Engineer: The target is the ribosome maturation factor RimM from Eubacteriales: MQFLRVGKIVNTHGIRGGVKVIPTTDYPERFEELQYVYLDKTHKLIIKKLQYVKNMVVLTFNDYEDINLVEGLKGKQLYIDETQRRELPEDTYYIIDLIGLDVYTIDEVYLGQVKDIIQTGPSEVYVIRDDKGKEVMIPAVKEFMPVIDIEAKKIIVKPIEGMI

The starting design is an 83-residue minibinder: NNKNKSPFTEEEVREIKKIMIGILTHARFGQFKEAEEGAEYLIEVVESGIASPRLLELTRLVAEAVKNRDQIRAVEVMDLVNQ

In silico complex, binder last:
């Protein structure tokens, strides 16, 4: 079964088992359509309550309604399975579809492949690594990353001085 | 909250430092809205456990570089995080 990462638990919220989650997409409303998620691809968690706090989603799960039951979940990833996968809005992506894409500058210079995506809150920085191990970090915004083409398996970047 | 905190593991510290690098990358390249949102996220993460004095100092330096919109300082702090 293929799993798609949709968020990371970063802290507890309240004493009744709430957990603060940073979504791994810029589409946090996706959680409103989910009835369950998986903890670290192992355990199904049934979503009981959802609320928004700043740039985070706060979830409460059935059978986990006490802070002592969720304290150990900090740092854990949340996933959905392939049956929960839906087409995302324009310019949003699942991280699994981005890893390994080839990255070029607008001038057609090859930079390497996406090796990692750093979640910096609601935003992301892509780590691109070439065949020599050189890493380049490029913020995932339209100004610097005008094209992400999943079908062509390629990303076009428009770097500024110092990025490369 | 305080009574349920534990020290960050070595892996958790590495993850926090990666977040710092990402935030400083935003700041380095003038993305201060993204950097500010990131700093709020970083503080939330750091507050979830017991951070070493060094990790707290790095957190403070990241937050200051972002607050001051100081792109050059962001690069300097990046070097400190990578030590």
């Amino acid at each position: 079964m293929q799993f798609l990462r949709v968020g990371k638990i970063v802290n507890t919220h309240g004493i009744r088992g709430g957990v603060k989650v940073i979504p791994t997409t810029d589409y946090p409303e996706r959680f409103e359509e989910l009835q369950y998620v998986y903890l670290d691809k192992t355990h199904k968690l049934i979503i009981k309550k959802l609320q928004y706090v700043k740039n985070m989603v706060v979830l409460t799960f059935n059978d986990y309604e006490d802070i002592n039951l969720v304290e150990g979940l900090k740092g854990k990833q949340l996933y959905i399975d392939e049956t929960q996968r839906r087409e995302l809005p324009e310019d949003t992506y699942y991280i699994i579809d981005l890893i390994g894409l080839d990255v070029y500058t607008i001038d057609e210079v090859y930079l390497g492949q996406v090796k990692d995506i750093i979640q910096t809150g609601p935003s992301e920085v892509y780590v691109i690594r070439d065949d020599k191990g050189k890493e380049v970090m490029i913020p995932a915004v339209k100004e610097f990353m005008p094209v992400i083409d999943i079908e062509a398996k390629k990303i076009i970047v428009k770097p500024i001085e110092g990025m490369i | 909250n305080n009574k349920n905190k534990s020290p960050f593991t070595e892996e958790e510290v590495r993850e926090i430092k990666k977040i710092m690098i990402g935030i400083l990358t935003h700041a380095r390249f003038g993305q201060f809205k993204e950097a500010e949102e990131g700093a709020e996220y970083l503080i939330e993460v750091v507050e979830s456990g017991i951070a070493s004095p060094r990790l707290l100092e790095l957190t403070r330096l990241v937050a200051e570089a972002v607050k001051n919109r100081d792109q050059i300082r962001a690069v300097e702090v990046m070097d400190l995080v990578n030590q």

How does it sit?

Analyst: The structures and outcomes here are all computed, so treat them as plausible estimates rather than measurements. The binder's first helix lays T25 and F29 against a largely hydrophobic target patch including V125, P139, F144 and I160, while its K18 pairs with target D116. From the second helix, Y41 rests against target V10, I22, T120 and G121, and E44 forms a salt bridge with target K20.

Engineer: With that as the reference, what does Q31K do?

Analyst: It ranks better and becomes the reference. In the loop between those helices, glutamine touches target P139, V141 and F144. Lysine gives up P139 but adds a salt bridge to target E143, the likely source of the gain. Binder H26 also trades its hydrogen bond with target T120 for one to the E124 backbone.

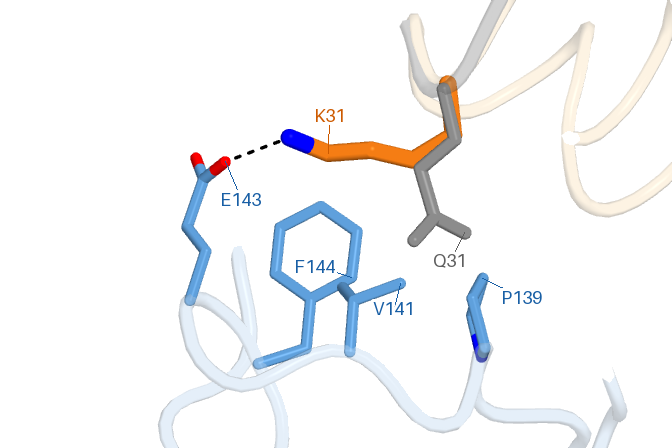
Q31K, with the old side chain gray, the new one orange, and target P139, V141, E143 and F144 blue. Here and below, any dashes link polar atoms that lie close in one sampled model; the text goes by what most predictions agree on, which may be fewer bonds.

Engineer: What about I23V+R28E+E34R+Y41I?

Analyst: The predicted effect is negative. Binder position 28 loses its hydrogen bond to the target's G162 backbone, and the smaller side chains at 23 and 41 both leave target T120. New salt bridges, including binder R34 to target D26, apparently fail to compensate.

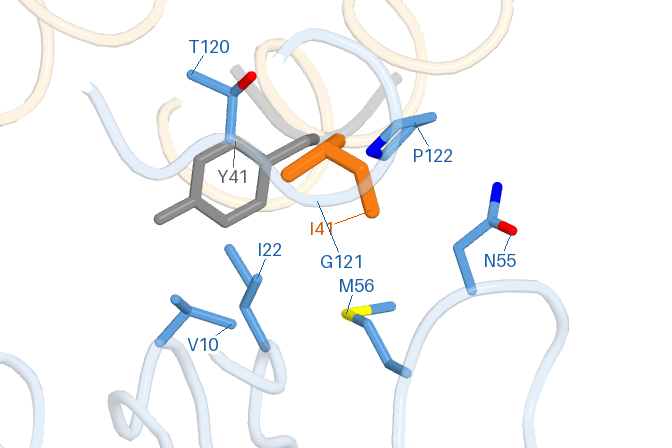
Y41I beside target I22, T120, G121 and P122.

Engineer: And E37N alone?

Analyst: It ranks about the same. Either side chain lies against target P122 from the second helix, suggesting that this contact needs no charge.

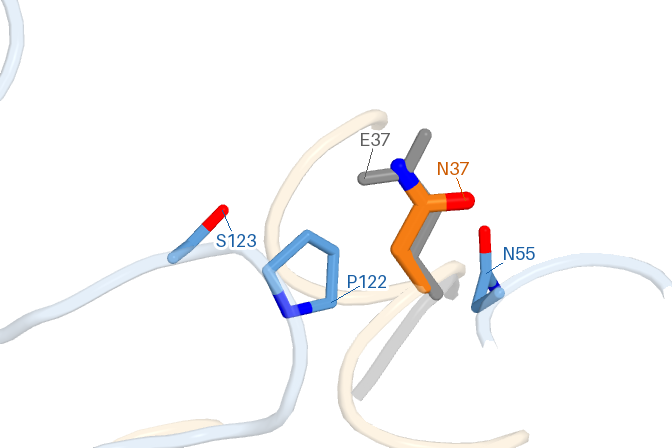
E37N with target N55, P122 and S123.

Engineer: How does N2D+I21L+E34K+Y41W fare?

Analyst: It is predicted to be very damaging. Tryptophan keeps the tyrosine's contacts and adds target Q119, but binder L21 only grazes target M137, and binder H26 loses target S123 and E124. The larger ring may disturb the fit, though no mutation is isolated.

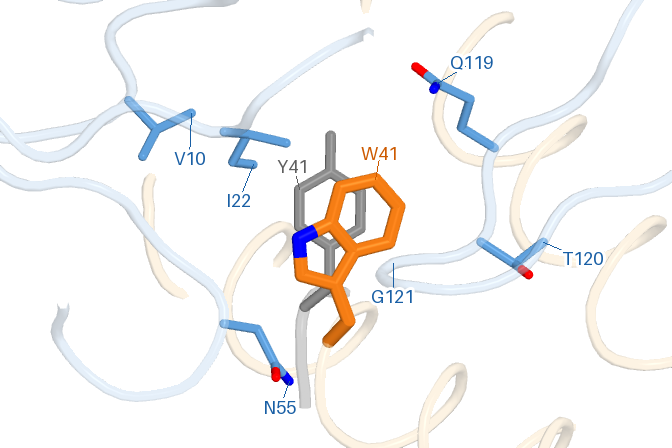
Y41W near target I22, Q119, T120 and G121.

Engineer: What happens with F29Q+G38F+E44K+S48A?

Analyst: This variant ranks far worse. It has no reliable predicted placement, so any explanation rests on chemistry. Glutamine removes an aromatic ring from the hydrophobic patch, F38 adds bulk near target T120, and K44 reverses the charge that paired with target K20.

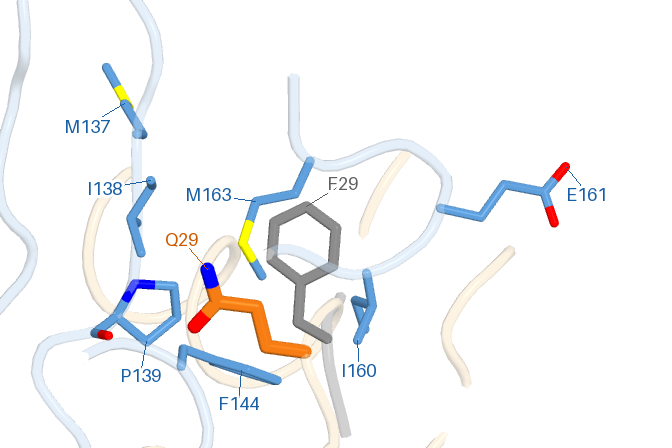
F29Q overlaid on the reference pose, with target P139, F144, I160 and M163.

Engineer: And T25Y+R28T+F29M+E37V?

Analyst: The predicted effect is strongly negative. Binder Y25 gains a hydrogen bond to the target's M137 backbone but leaves V125. Methionine at 29 keeps only target F144 and I160, and the binder's links to target G162, D116 and E124 disappear. Together these changes probably loosen the first helix's hold.

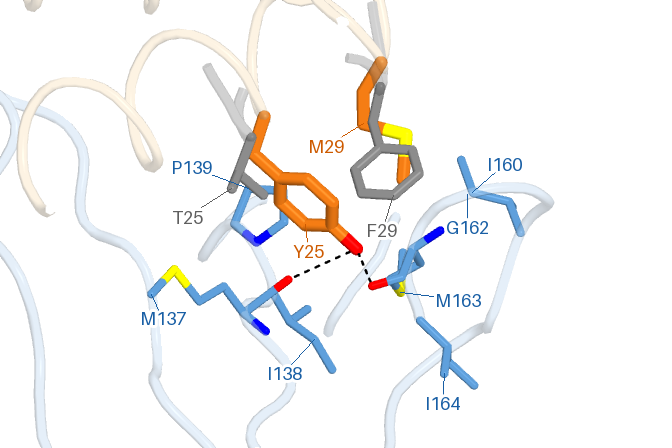
F29M and T25Y among target M137, P139, I160 and M163.

Engineer: What does I21R change?

Analyst: The ranking barely moves. Isoleucine in the first helix packs against target M137, whereas arginine just brushes it, so that contact seems dispensable.

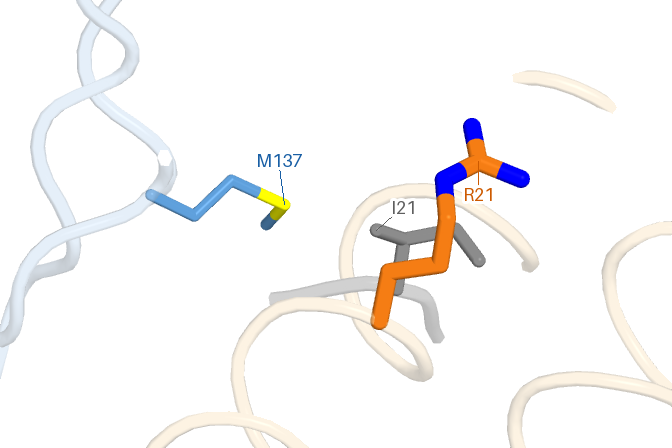
I21R next to target M137.

Engineer: How about N1L+F29L+E44D+S48D?

Analyst: That ranks worse. Leucine at 29 retains most of the hydrophobic patch. The shorter acid at 44 reaches neither target K20 nor M56, and binder position 48 loses target N11, so weakened contacts along the second helix may be responsible.

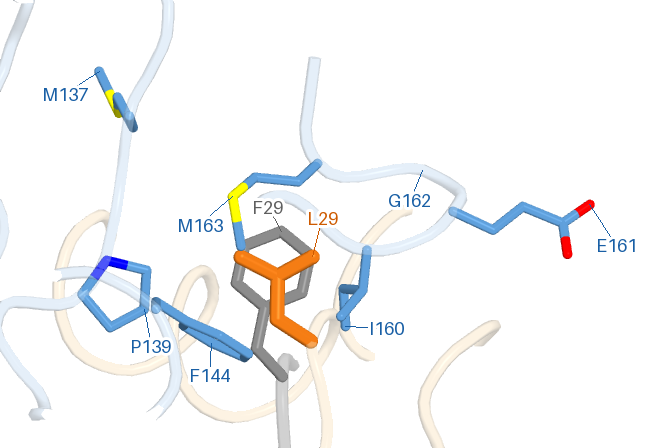
F29L in the combined variant, with target P139, F144, I160 and M163.

Engineer: And F29L by itself?

Analyst: It is predicted to be tolerated, ranking level with the reference. Leucine loses target G162 but still covers P139, F144, I160 and M163. Binder H26 loses its hydrogen bond in both leucine variants, so the previous decline probably involves the accompanying mutations.

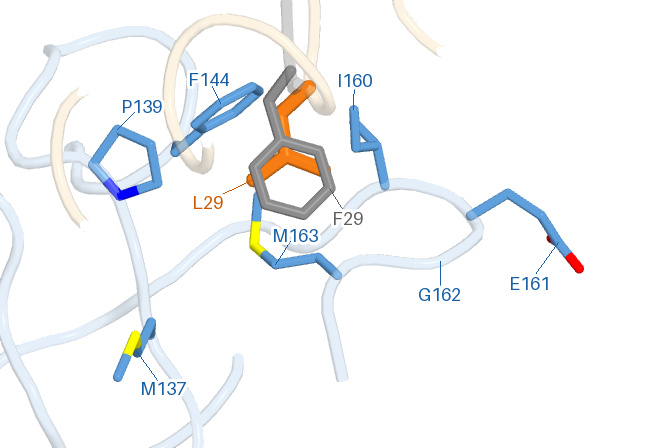
F29L alone, facing target P139, F144, I160 and M163.

Engineer: What of K3S+T25I+E40R+S48K?

Analyst: The predicted effect is neutral. Isoleucine at 25 meets target V125, M137 and P139, as threonine does. The binder shifts, and its residues 26, 44 and 48 lose target V125, M56 and N11 respectively. The contacts don't explain why this costs so little.

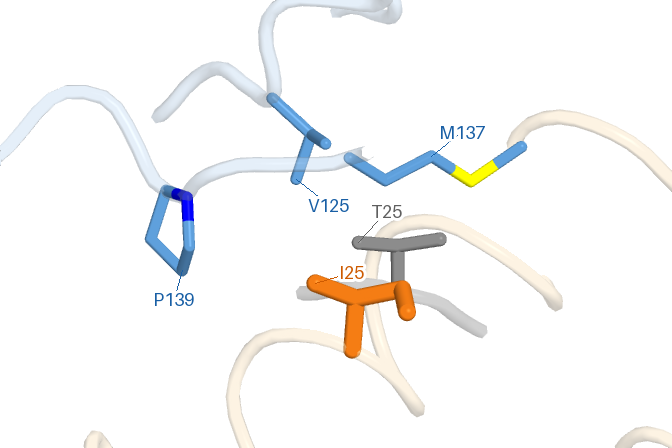
T25I against target V125, M137 and P139.

Engineer: Where does N1D+F29M+E37Y+E44Q land?

Analyst: It ranks worse than the reference. Methionine at 29 misses target I160 and G162, while glutamine at 44 loses target M56 and the K20 salt bridge. Either loss could matter. Tyrosine at 37 simply keeps target P122.

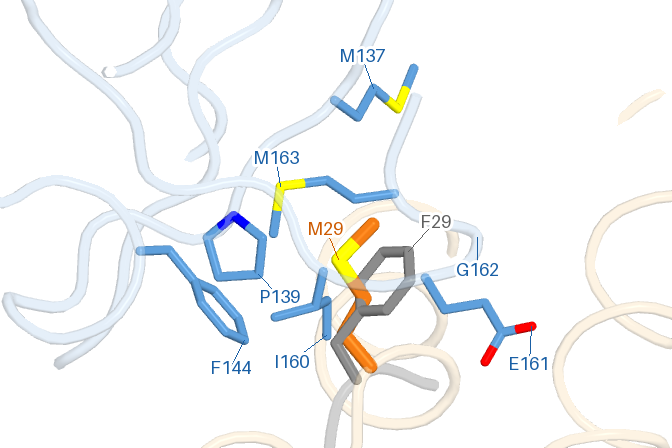
F29M with target P139, F144, I160 and M163.

Engineer: And F29V+E34I+E37Q+E44Q?

Analyst: This combination is predicted to be highly damaging. Valine at 29 reaches only target F144 and I160, and may be too short to span the patch. Binder position 34 also draws back from target S123 and V141, and position 44 exchanges its salt bridge for packing against target K54.

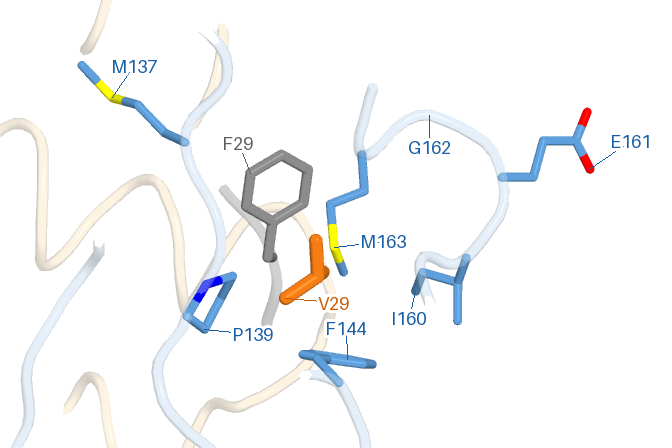
F29V near target P139, F144, I160 and M163.

Engineer: What does T25M+H26F+E40R+I72G do?

Analyst: Its predicted effect is positive, making it the reference, with Q31K retained. Phenylalanine at 26 meets target S123, E124, V125 and P139, as histidine does, without the hydrogen bond. Methionine at 25 keeps target M137 and P139 but leaves V125. Neither binder R40 nor G72 makes a lasting target contact, so better hydrophobic packing at 25 and 26 is a plausible cause, though no variant isolates it.

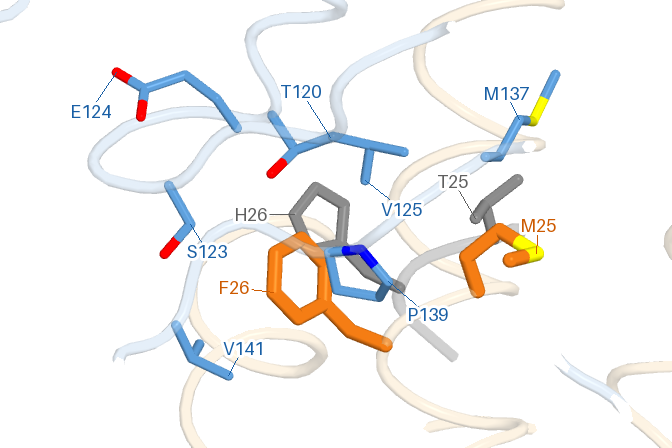
H26F and T25M beside target S123, E124, V125, M137 and P139.

Engineer: How does G49K compare with that?

Analyst: It ranks roughly level. This loop glycine only skims target N11, and lysine finds no stable partner.

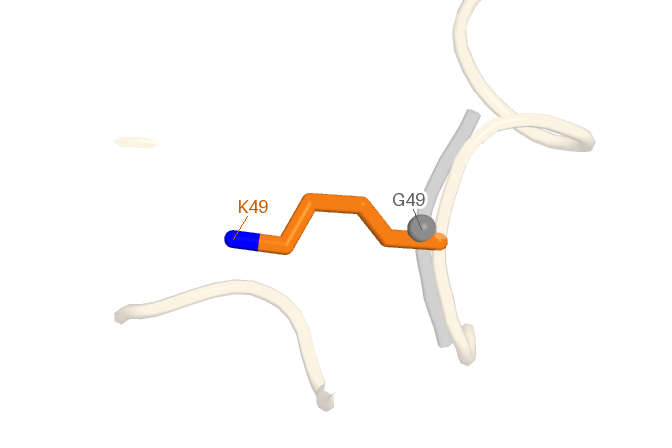
G49K, with no target residue close enough to draw.

Engineer: What about M25L+K31R+G38Y+Y41N?

Analyst: The variant ranks worse. Arginine preserves the salt bridge to target E143, and leucine meets target V125 and M137. Tyrosine at 38 gains contacts along target T120 to S123, including hydrogen bonds, but asparagine at 41 keeps only target I22. Binder I21, I23 and E34 lose contacts too, suggesting that the new ring displaces existing packing.

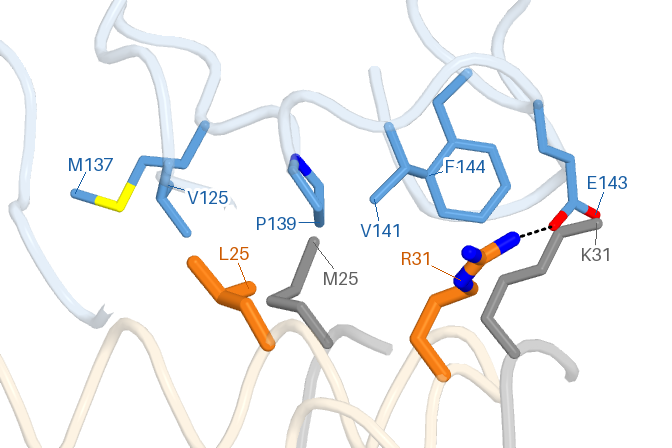
K31R and M25L with target V125, M137, V141, E143 and F144.

Engineer: And G38F alone?

Analyst: It is predicted to be severely damaging. Glycine scarcely meets target T120, while phenylalanine presses against T120, P122 and S123. Meanwhile binder I23 loses target T120, and binder E34 loses target S123 and V141. Glycine probably leaves the room this target loop needs to settle against both helices.

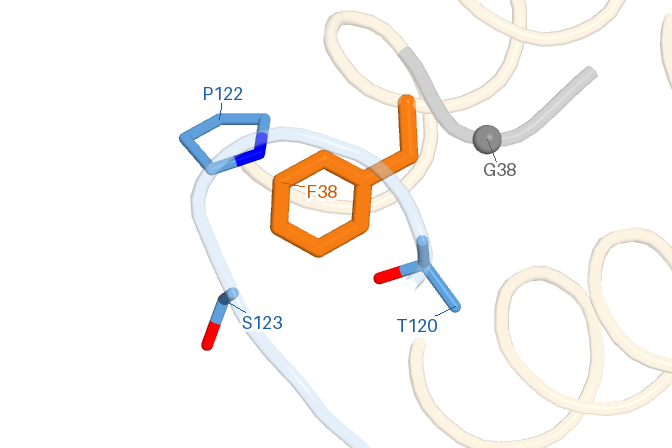
G38F against target T120, P122 and S123.

Engineer: Which design ranks best overall?

Analyst: The one carrying T25M+H26F+Q31K+E40R+I72G, which ranks far better than the start and has a confidently predicted interface: NNKNKSPFTEEEVREIKKIMIGILMFARFGKFKEAEEGARYLIEVVESGIASPRLLELTRLVAEAVKNRDQGRAVEVMDLVNQ

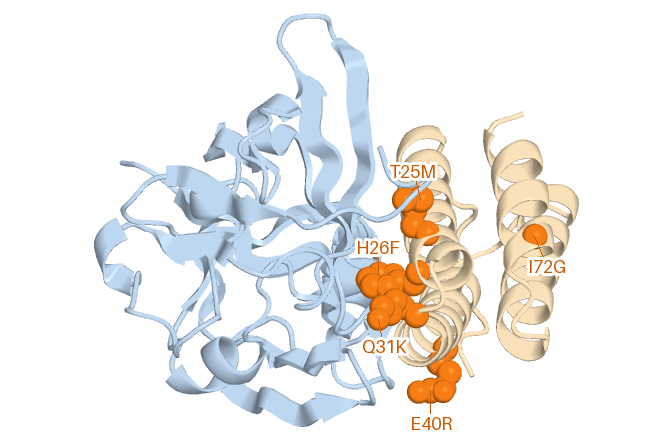
The final complex, with the target pale blue, the binder pale orange and the mutated side chains as orange spheres.

Engineer: So what does this target want from a binder?

Analyst: The predictions favor a hydrophobic face on the first helix, with M25, F26 and F29 covering the target surface around V125, M137, P139, F144 and I160. Leucine is tolerated at binder position 29. Beside that patch, they favor a positive residue at binder position 31 to pair with target E143.

On the second helix, they support keeping Y41 against target I22, T120 and G121, and E44 near a target lysine, K54 in the final model. That evidence comes only from combined mutations, as does the case against valine, methionine or glutamine at binder position 29. The clearest thing to avoid is a bulky ring at binder position 38, where the predictions favor glycine.